The target is a Tellurite resistance TerB family protein from unclassified Schitoviridae, possibly a single domain of it.

Target sequence: MKHLLRKTVNQAMMLVPGSIAPENQYAKSVAALLCLVVSADYEFEPNEFNSACNFIANDTFLREHGLTKRTVEYFRTYCNEIKKVMQTDSIDFPAVQLELIAEVRDVTDEYKEQLQLLINQLYPICAGKEIEVLNRINL

Starting minibinder: SLEEEIDRLIERLARIWANKNFTEEEIVDAFMESLEFGGLSPEQYRIVYEFVKRLEREGEAPSSFSPEERRRYRILLRALRRRLRRIL

Co-folded model of the target and the binder:
Amino acid sequence: MKHLLRKTVNQAMMLVPGSIAPENQYAKSVAALLCLVVSADYEFEPNEFNSACNFIANDTFLREHGLTKRTVEYFRTYCNEIKKVMQTDSIDFPAVQLELIAEVRDVTDEYKEQLQLLINQLYPICAGKEIEVLNRINL
Amino acid sequence: SLEEEIDRLIERLARIWANKNFTEEEIVDAFMESLEFGGLSPEQYRIVYEFVKRLEREGEAPSSFSPEERRRYRILLRALRRRLRRIL
């Protein structure tokens, strides 16, 4: 009974749009946002990567919701994916950016304002291509 | 080849568009940015334009596409043809 019920619930969640837990989606959205910023100029600088990891580690909202470790893991995953595109000199780079923008936009209504506050905090420390990417998110 | 890369890109963008909430303009802009990122020459832009026209006329979406992905693929080809014509 338990095993069957667990499978049924998982299948129903996968078939329903937006069935992912809102806080888990927020972690993905934050990770995707930071990946977009770090990779905006088609260069992957270790200093920017480390700064983003430190930002996640020190974010009080993520800590209070138990999302810090998960957000770092998503961030590394997204960064590894976009590094592969950069290493292959693929014309797919703007399409990968769209996929990450979609991940940011998938934030649930419950967390949209919190994510917008984070985006607003990024504008004054970003420049050039990073600002262009932030403008494309348009929550 | 260029045509193979463009074919894959169009399929990828149609899938993104069918499954995520982007406008037609956002999808078409990403395609155009991909061409700039690829550093295409004016001659290569013309090759892409002729290829997109051929796909619109004779091409078929991947057999694995859902009905919505197939619909978006056809609309996207028309939008790309129109955008490429304006810059050539």
């Amino acid at each position: 009974m338990k095993h069957l019920l667990r499978k049924t619930v998982n299948q129903a969640m996968m078939l329903v749009p937006g069935s992912i837990a809102p806080e888990n989606q927020y972690a993905k959205s934050v990770a995707a946002l930071l990946c977009l910023v770090v990779s905006a100029d088609y260069e992957f600088e270790p200093n920017e990567f480390n700064s983003a990891c430190n930002f996640i580690a020190n974010d009080t909202f993520l800590r209070e919701h138990g999302l810090t470790k998960r957000t770092v893991e998503y961030f590394r995953t997204y960064c590894n994916e976009i590094k592969k595109v950069m290493q292959t000199d693929s014309i797919d780079f703007p399409a990968v950016q769209l996929e990450l923008i979609a991940e940011v936009r998938d934030v649930t209504d419950e967390y949209k304002e919190q994510l917008q506050l984070l985006i607003n905090q990024l504008y004054p420390i970003c420049a050039g291509k990073e600002i262009e990417v932030l403008n494309r998110i348009n929550l | 080849s260029l045509e193979e890369e463009i074919d894959r890109l169009i399929e990828r963008l149609a899938r993104i568009w069918a499954n995520k909430n982007f406008t037609e303009e956002e999808i078409v802009d990403a395609f155009m940015e991909s061409l700039e990122f690829g550093g295409l020459s004016p001659e290569q832009y013309r090759i892409v334009y002729e290829f997109v026209k051929r796909l619109e006329r004779e091409g078929e979406a991947p057999s694995s596409f859902s009905p919505e992905e197939r619909r978006r693929y056809r609309i996207l080809l028309r939008a790309l043809r129109r955008r490429l014509r304006r810059i050539l």

All structures and binding outcomes here were predicted computationally; none was measured by experiment.

## Variant 1

Glu33→Ala/Phe37→Asn outperformed the starting design in silico and became the incumbent. In the binder's second helix, Ala33 kept the glutamate's contact with target Pro94. Phe37 had rested against target Tyr42, Ser90, Ile91 and Phe93; the smaller, polar asparagine touched only Tyr42 but hydrogen-bonded to it. Either mutation could have supplied the gain.

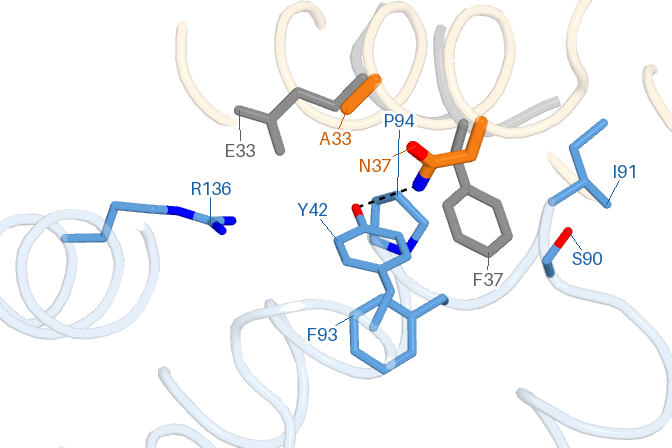
Glu33→Ala/Phe37→Asn near target Tyr42, Ile91 and Pro94, with old side chains gray, new ones orange and target residues blue. Each close-up shows one of several predicted models, with close polar atoms joined by dashes; a bond that most other predictions lack is treated as absent in the text.

## Variant 2

Predicted affinity decreased sharply with Arg12→Tyr/Ile16→Leu, both in the first helix. Arg12 had formed salt bridges with target Asp92 and Glu99. Tyrosine replaced these with a hydrogen bond to Glu99 and reached target Lys7, while Leu16 lost isoleucine's contact with target Ala95. Lost charge pairing or poorer packing may have been responsible.

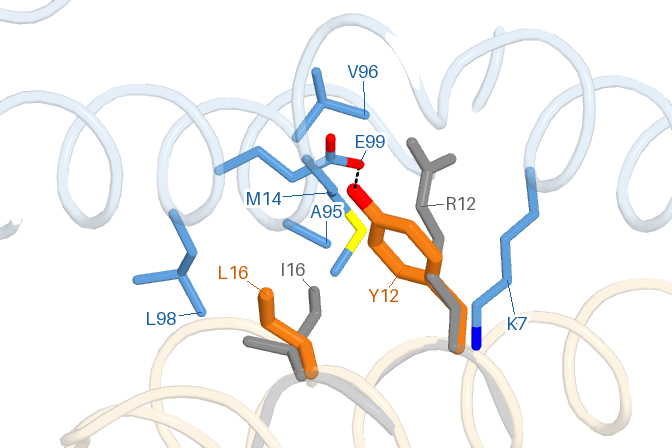
Arg12→Tyr/Ile16→Leu near target Lys7, Ala95 and Glu99, with the old binder superimposed on the new pose.

## Variant 3

Arg12→Ser/Leu13→Met scored far below the incumbent. Serine made no lasting contact with the target, probably being too short to span the acidic residues that arginine had reached. Met13 kept leucine's contact with target Ala95 and added Leu98, evidently without compensating.

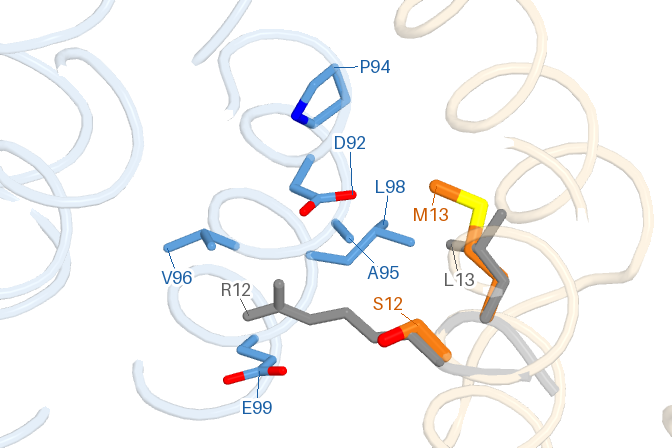
Arg12→Ser/Leu13→Met near target Asp92, Ala95, Leu98 and Glu99.

## Variant 4

With Phe22→Trp/Ala33→Tyr, computed binding fell steeply. Phe22, in the binder's loop, had nestled among target Leu98, Ile101, Ala102 and Arg105, and Ala33 had adjoined Pro94. Both replacements were bulkier, so crowding was plausible, but the variant could not be placed reliably on the target.

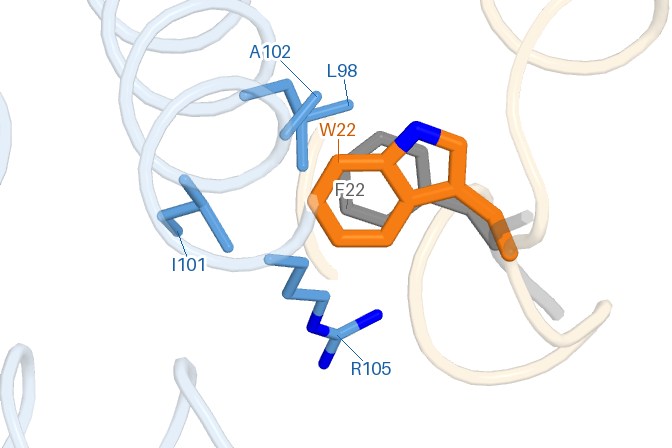
Phe22→Trp beside target Leu98, Ile101, Ala102 and Arg105.

## Variant 5

Phe22→Ser/Asn37→Lys underperformed the incumbent in silico. Lys37 preserved the hydrogen bond to target Tyr42 and added a salt bridge with Asp89. Ser22, however, only grazed the patch that phenylalanine had covered, suggesting that lost hydrophobic packing outweighed the new charge pair.

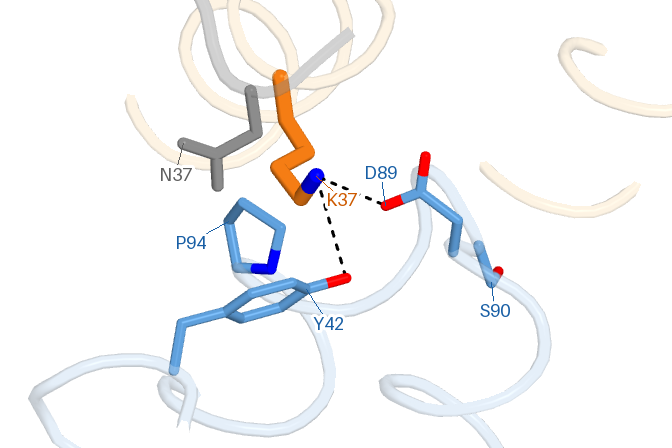
Asn37→Lys beside target Tyr42 and Asp89.

## Variant 6

Ile16→Ser/Glu26→Met was predicted to diminish binding greatly. Serine exchanged isoleucine's packing against target Ala95, Leu98 and Glu99 for a hydrogen bond to Glu99. In the second helix, neutral Met26 still touched target Arg105 but could not reproduce glutamate's salt bridge. Binder Asn21 and Phe22 also lost their hold on that arginine.

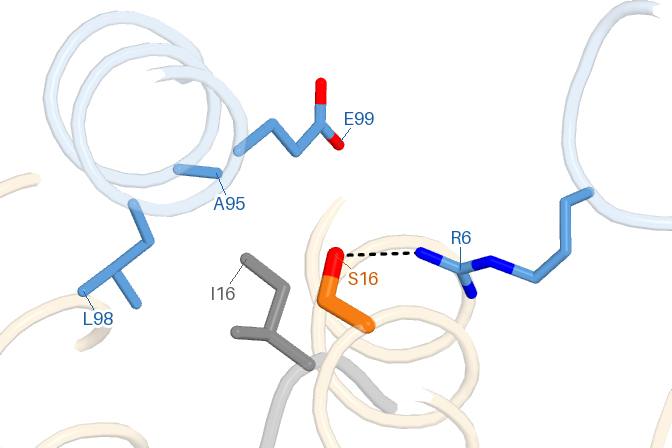
Ile16→Ser beside target Ala95, Leu98 and Glu99.

## Variant 7

Asn21→Asp/Ala33→Leu left predicted affinity essentially unchanged, and the incumbent stayed. The loop's backbone hydrogen bond from position 21 to target Arg105 gave way to a marginal contact, despite aspartate's complementary charge. Leu33 met target Pro94 as alanine had, suggesting some latitude in size there.

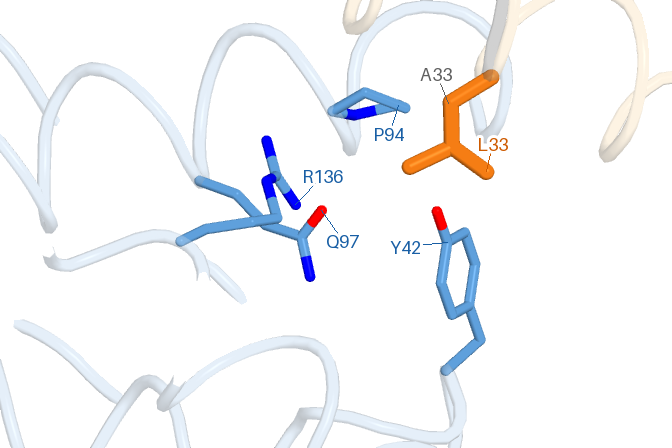
Ala33→Leu near target Pro94 and Arg136, with the old binder superimposed on the new pose.

## Variant 8

Computed binding went down markedly for Ile6→Leu/Ala30→Leu. In the first helix, Leu6 made fuller contact with target Ile91. In the second, Leu30 extended beyond alanine's partner, target Leu98, to Pro94 and Arg136. Yet binder residues 33, 34 and 37 all lost interactions, as though the added bulk had displaced their helix.

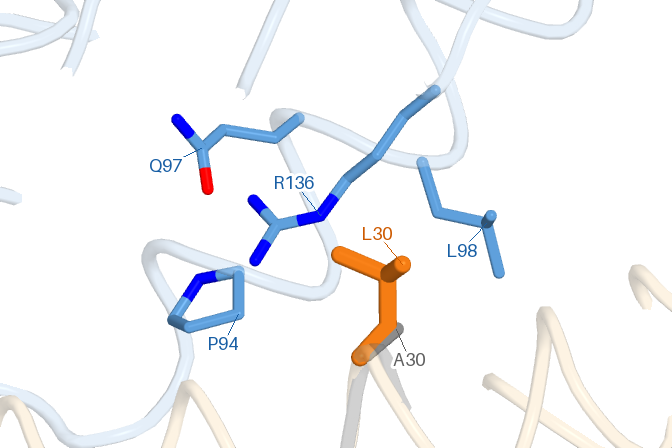
Ala30→Leu near target Pro94, Leu98 and Arg136, with the old binder superimposed on the new pose.

## Variant 9

Ser34→Ala/Asn37→Asp scored below the incumbent. Ala34, in the second helix, still lay against target Ile91 and Pro94 but lacked the hydroxyl that had bonded to the Ile91 backbone. Asp37 retained the hydrogen bond to target Tyr42. The missing bond offered one explanation, and the new negative charge another.

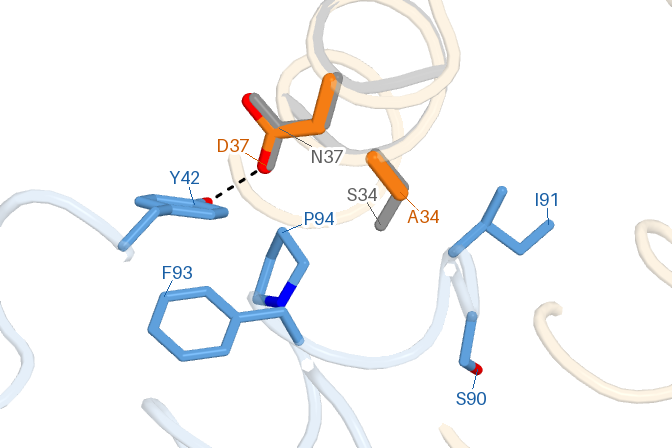
Ser34→Ala/Asn37→Asp near target Tyr42, Ile91 and Pro94.

## Variant 10

Arg12→Tyr/Lys20→Tyr was predicted to boost binding and became the new incumbent. Tyr12 gave up arginine's salt bridges but spread over target Met1, Asp92, Ala95, Val96 and Glu99, hydrogen-bonding to the last. In the loop, Tyr20 surrendered lysine's salt bridge with target Asp106, kept Ala102 and added Leu4, Arg6 and Glu99.

Binder Arg15 and Asn19 also met Leu4, so the broad rings seemed to help recruit the target's N-terminus. Tyr12 had fared badly alongside Leu16, which suggested that its value depended on its neighbors.

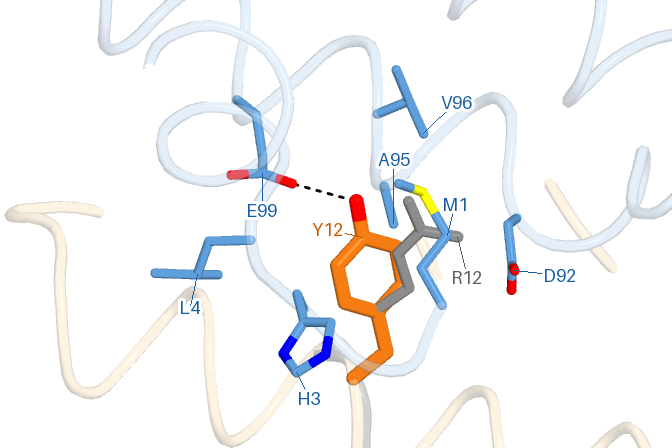
Arg12→Tyr near target Met1, Asp92, Val96 and Glu99, with the old binder superimposed on the new pose.

## Variant 11

Ile16→Asn/Ala30→Met fell far short of the incumbent in silico. Ile16 had contacted target Ala95 and Glu99, and Ala30 had fitted against Pro94 and Leu98. No dependable binding geometry emerged, so polarity at 16 and bulk at 30 remained only suspected causes, echoing variants 6 and 8.

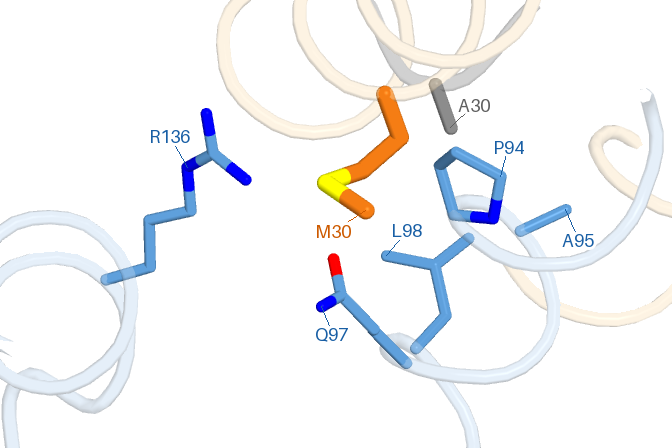
Ala30→Met near target Pro94 and Leu98.

## Variant 12

Tyr12→Ser/Ile27→Leu brought a large decrease in predicted affinity. Serine hydrogen-bonded to target Asp92 but abandoned the ring's broad footprint, and binder Tyr20 lost target Leu4. Position 27, in the second helix, only brushed target Leu98 with either side chain, making the missing ring the likelier cause.

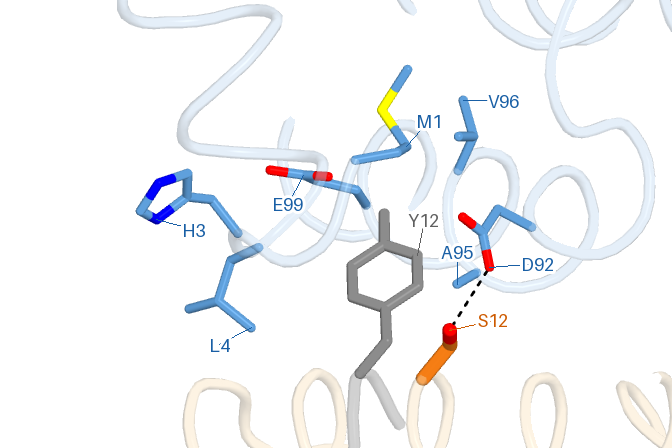
Tyr12→Ser near target Met1, Asp92 and Glu99.

## Variant 13

Leu9→Lys/Asn19→Met, both in the first helix, scored well below the incumbent. Lysine traded leucine's hydrophobic contact with target Ile91 for a hydrogen bond to its backbone and a salt bridge with Asp92. Met19 touched target Leu4 as asparagine had, but binder Tyr12 lost target Met1 and Asp92. The polar gains apparently did not repay the disturbed packing.

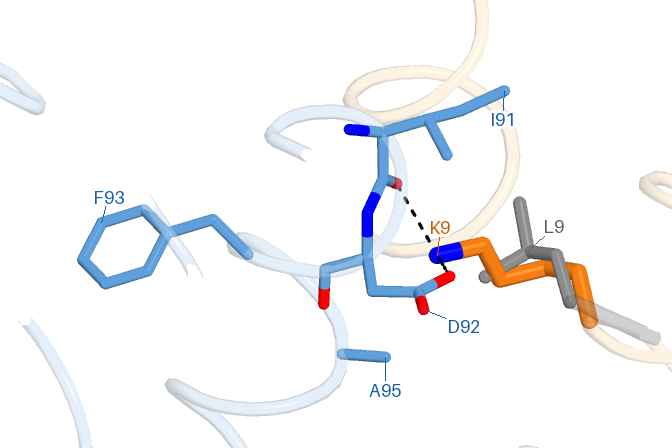
Leu9→Lys beside target Ile91 and Asp92.

## Variant 14

Computed binding dropped substantially with Tyr12→Trp/Ile27→Val. Tryptophan kept most of tyrosine's partners, including the hydrogen bond to target Glu99, but lost Met1. Binder Arg15 and Tyr20 also let go of target Leu4, hinting that the larger ring suited the N-terminus poorly. Val27 lost isoleucine's slight contact with target Leu98.

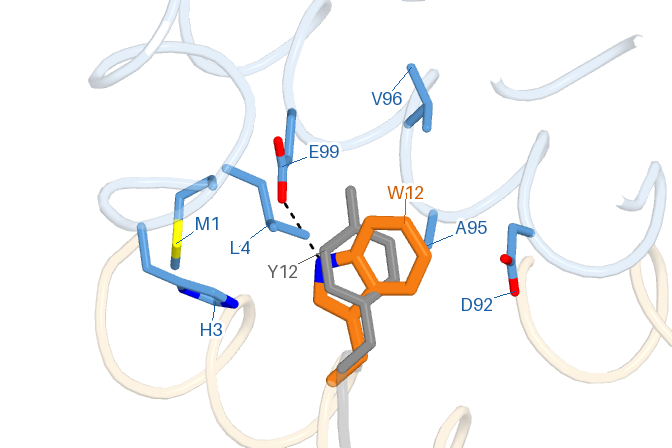
Tyr12→Trp near target Met1, Leu4 and Glu99.

## Variant 15

Glu5→Trp/Ser34→Leu heavily underperformed in silico. Glu5, in the first helix, had only skimmed target Ile91, whereas Ser34 had sat against Ile91 and Pro94. Leucine could not supply serine's hydrogen bond and may have been too large, but the modelled complex was too uncertain to tell.

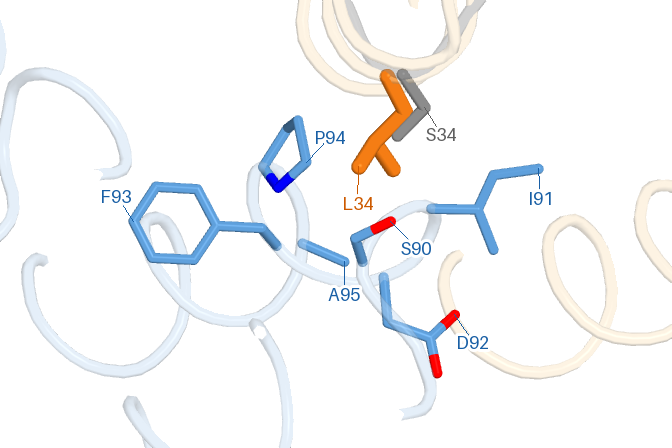
Ser34→Leu near target Ile91 and Pro94, with the variant superimposed on the earlier design's pose.

## Variant 16

Leu13→Thr/Phe22→Ile was predicted to diminish binding severely. Threonine put a shorter, more polar group where leucine had met target Ala95, and isoleucine removed the ring that had spanned Leu98, Ile101, Ala102 and Arg105. Both might have thinned the hydrophobic interface, though no trustworthy arrangement was obtained to show it.

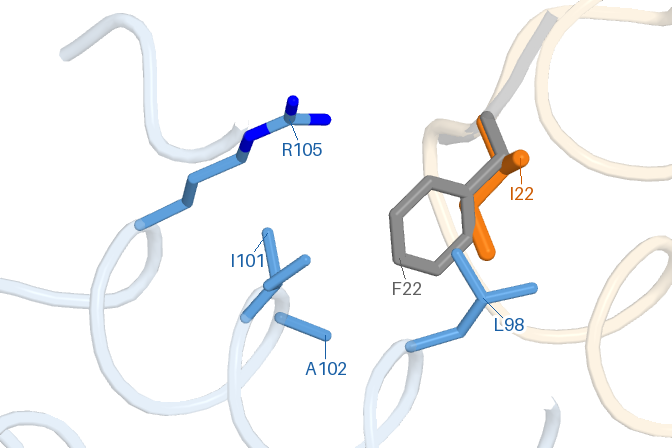
Phe22→Ile near target Leu98, Ile101, Ala102 and Arg105, with the variant superimposed on the earlier design's pose.

## What the predictions favor

Variant 10 was the best design, carrying Arg12→Tyr/Lys20→Tyr/Glu33→Ala/Phe37→Asn. It scored far above the starting design, with a confidently modelled interface.

Final sequence: SLEEEIDRLIEYLARIWANYNFTEEEIVDAFMASLENGGLSPEQYRIVYEFVKRLEREGEAPSSFSPEERRRYRILLRALRRRLRRIL

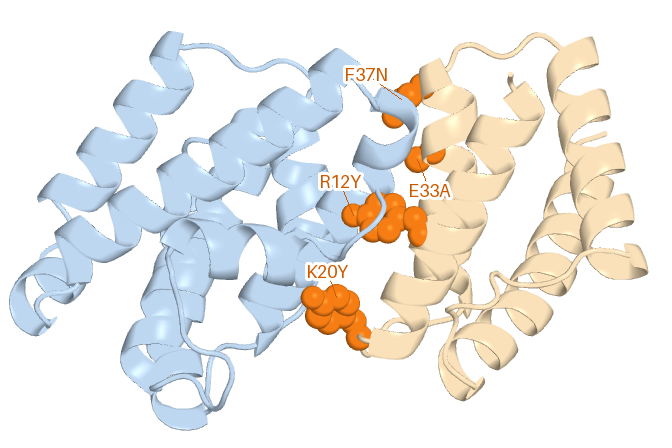
The final complex, with the target pale blue, the binder pale orange and side chains that differ from the start shown as orange spheres.

Because mutations came in pairs, individual preferences remained inferences. The predictions favored hydrophobic coverage of the target's helical surface from Ile91 to Arg105, supplied by binder Leu9, Leu13, Ile16 and Phe22. Tyrosines at binder positions 12 and 20, taken together, extended that coverage to the target's N-terminus.

The binder's second helix appeared to need small residues at 30 and 34, with Ser34 bonding to the backbone of target Ile91, while position 33 tolerated alanine or leucine. Polar anchors flanked them: binder Glu26 paired with target Arg105, and binder Asn37 with target Tyr42.

The changes to avoid, by these predictions, were polar substitutions at binder positions 9, 13 and 16, replacement of Phe22, serine or tryptophan at 12, and added bulk at 30 or 34. Variants that gained a hydrogen bond or salt bridge while sacrificing hydrophobic packing usually scored lower.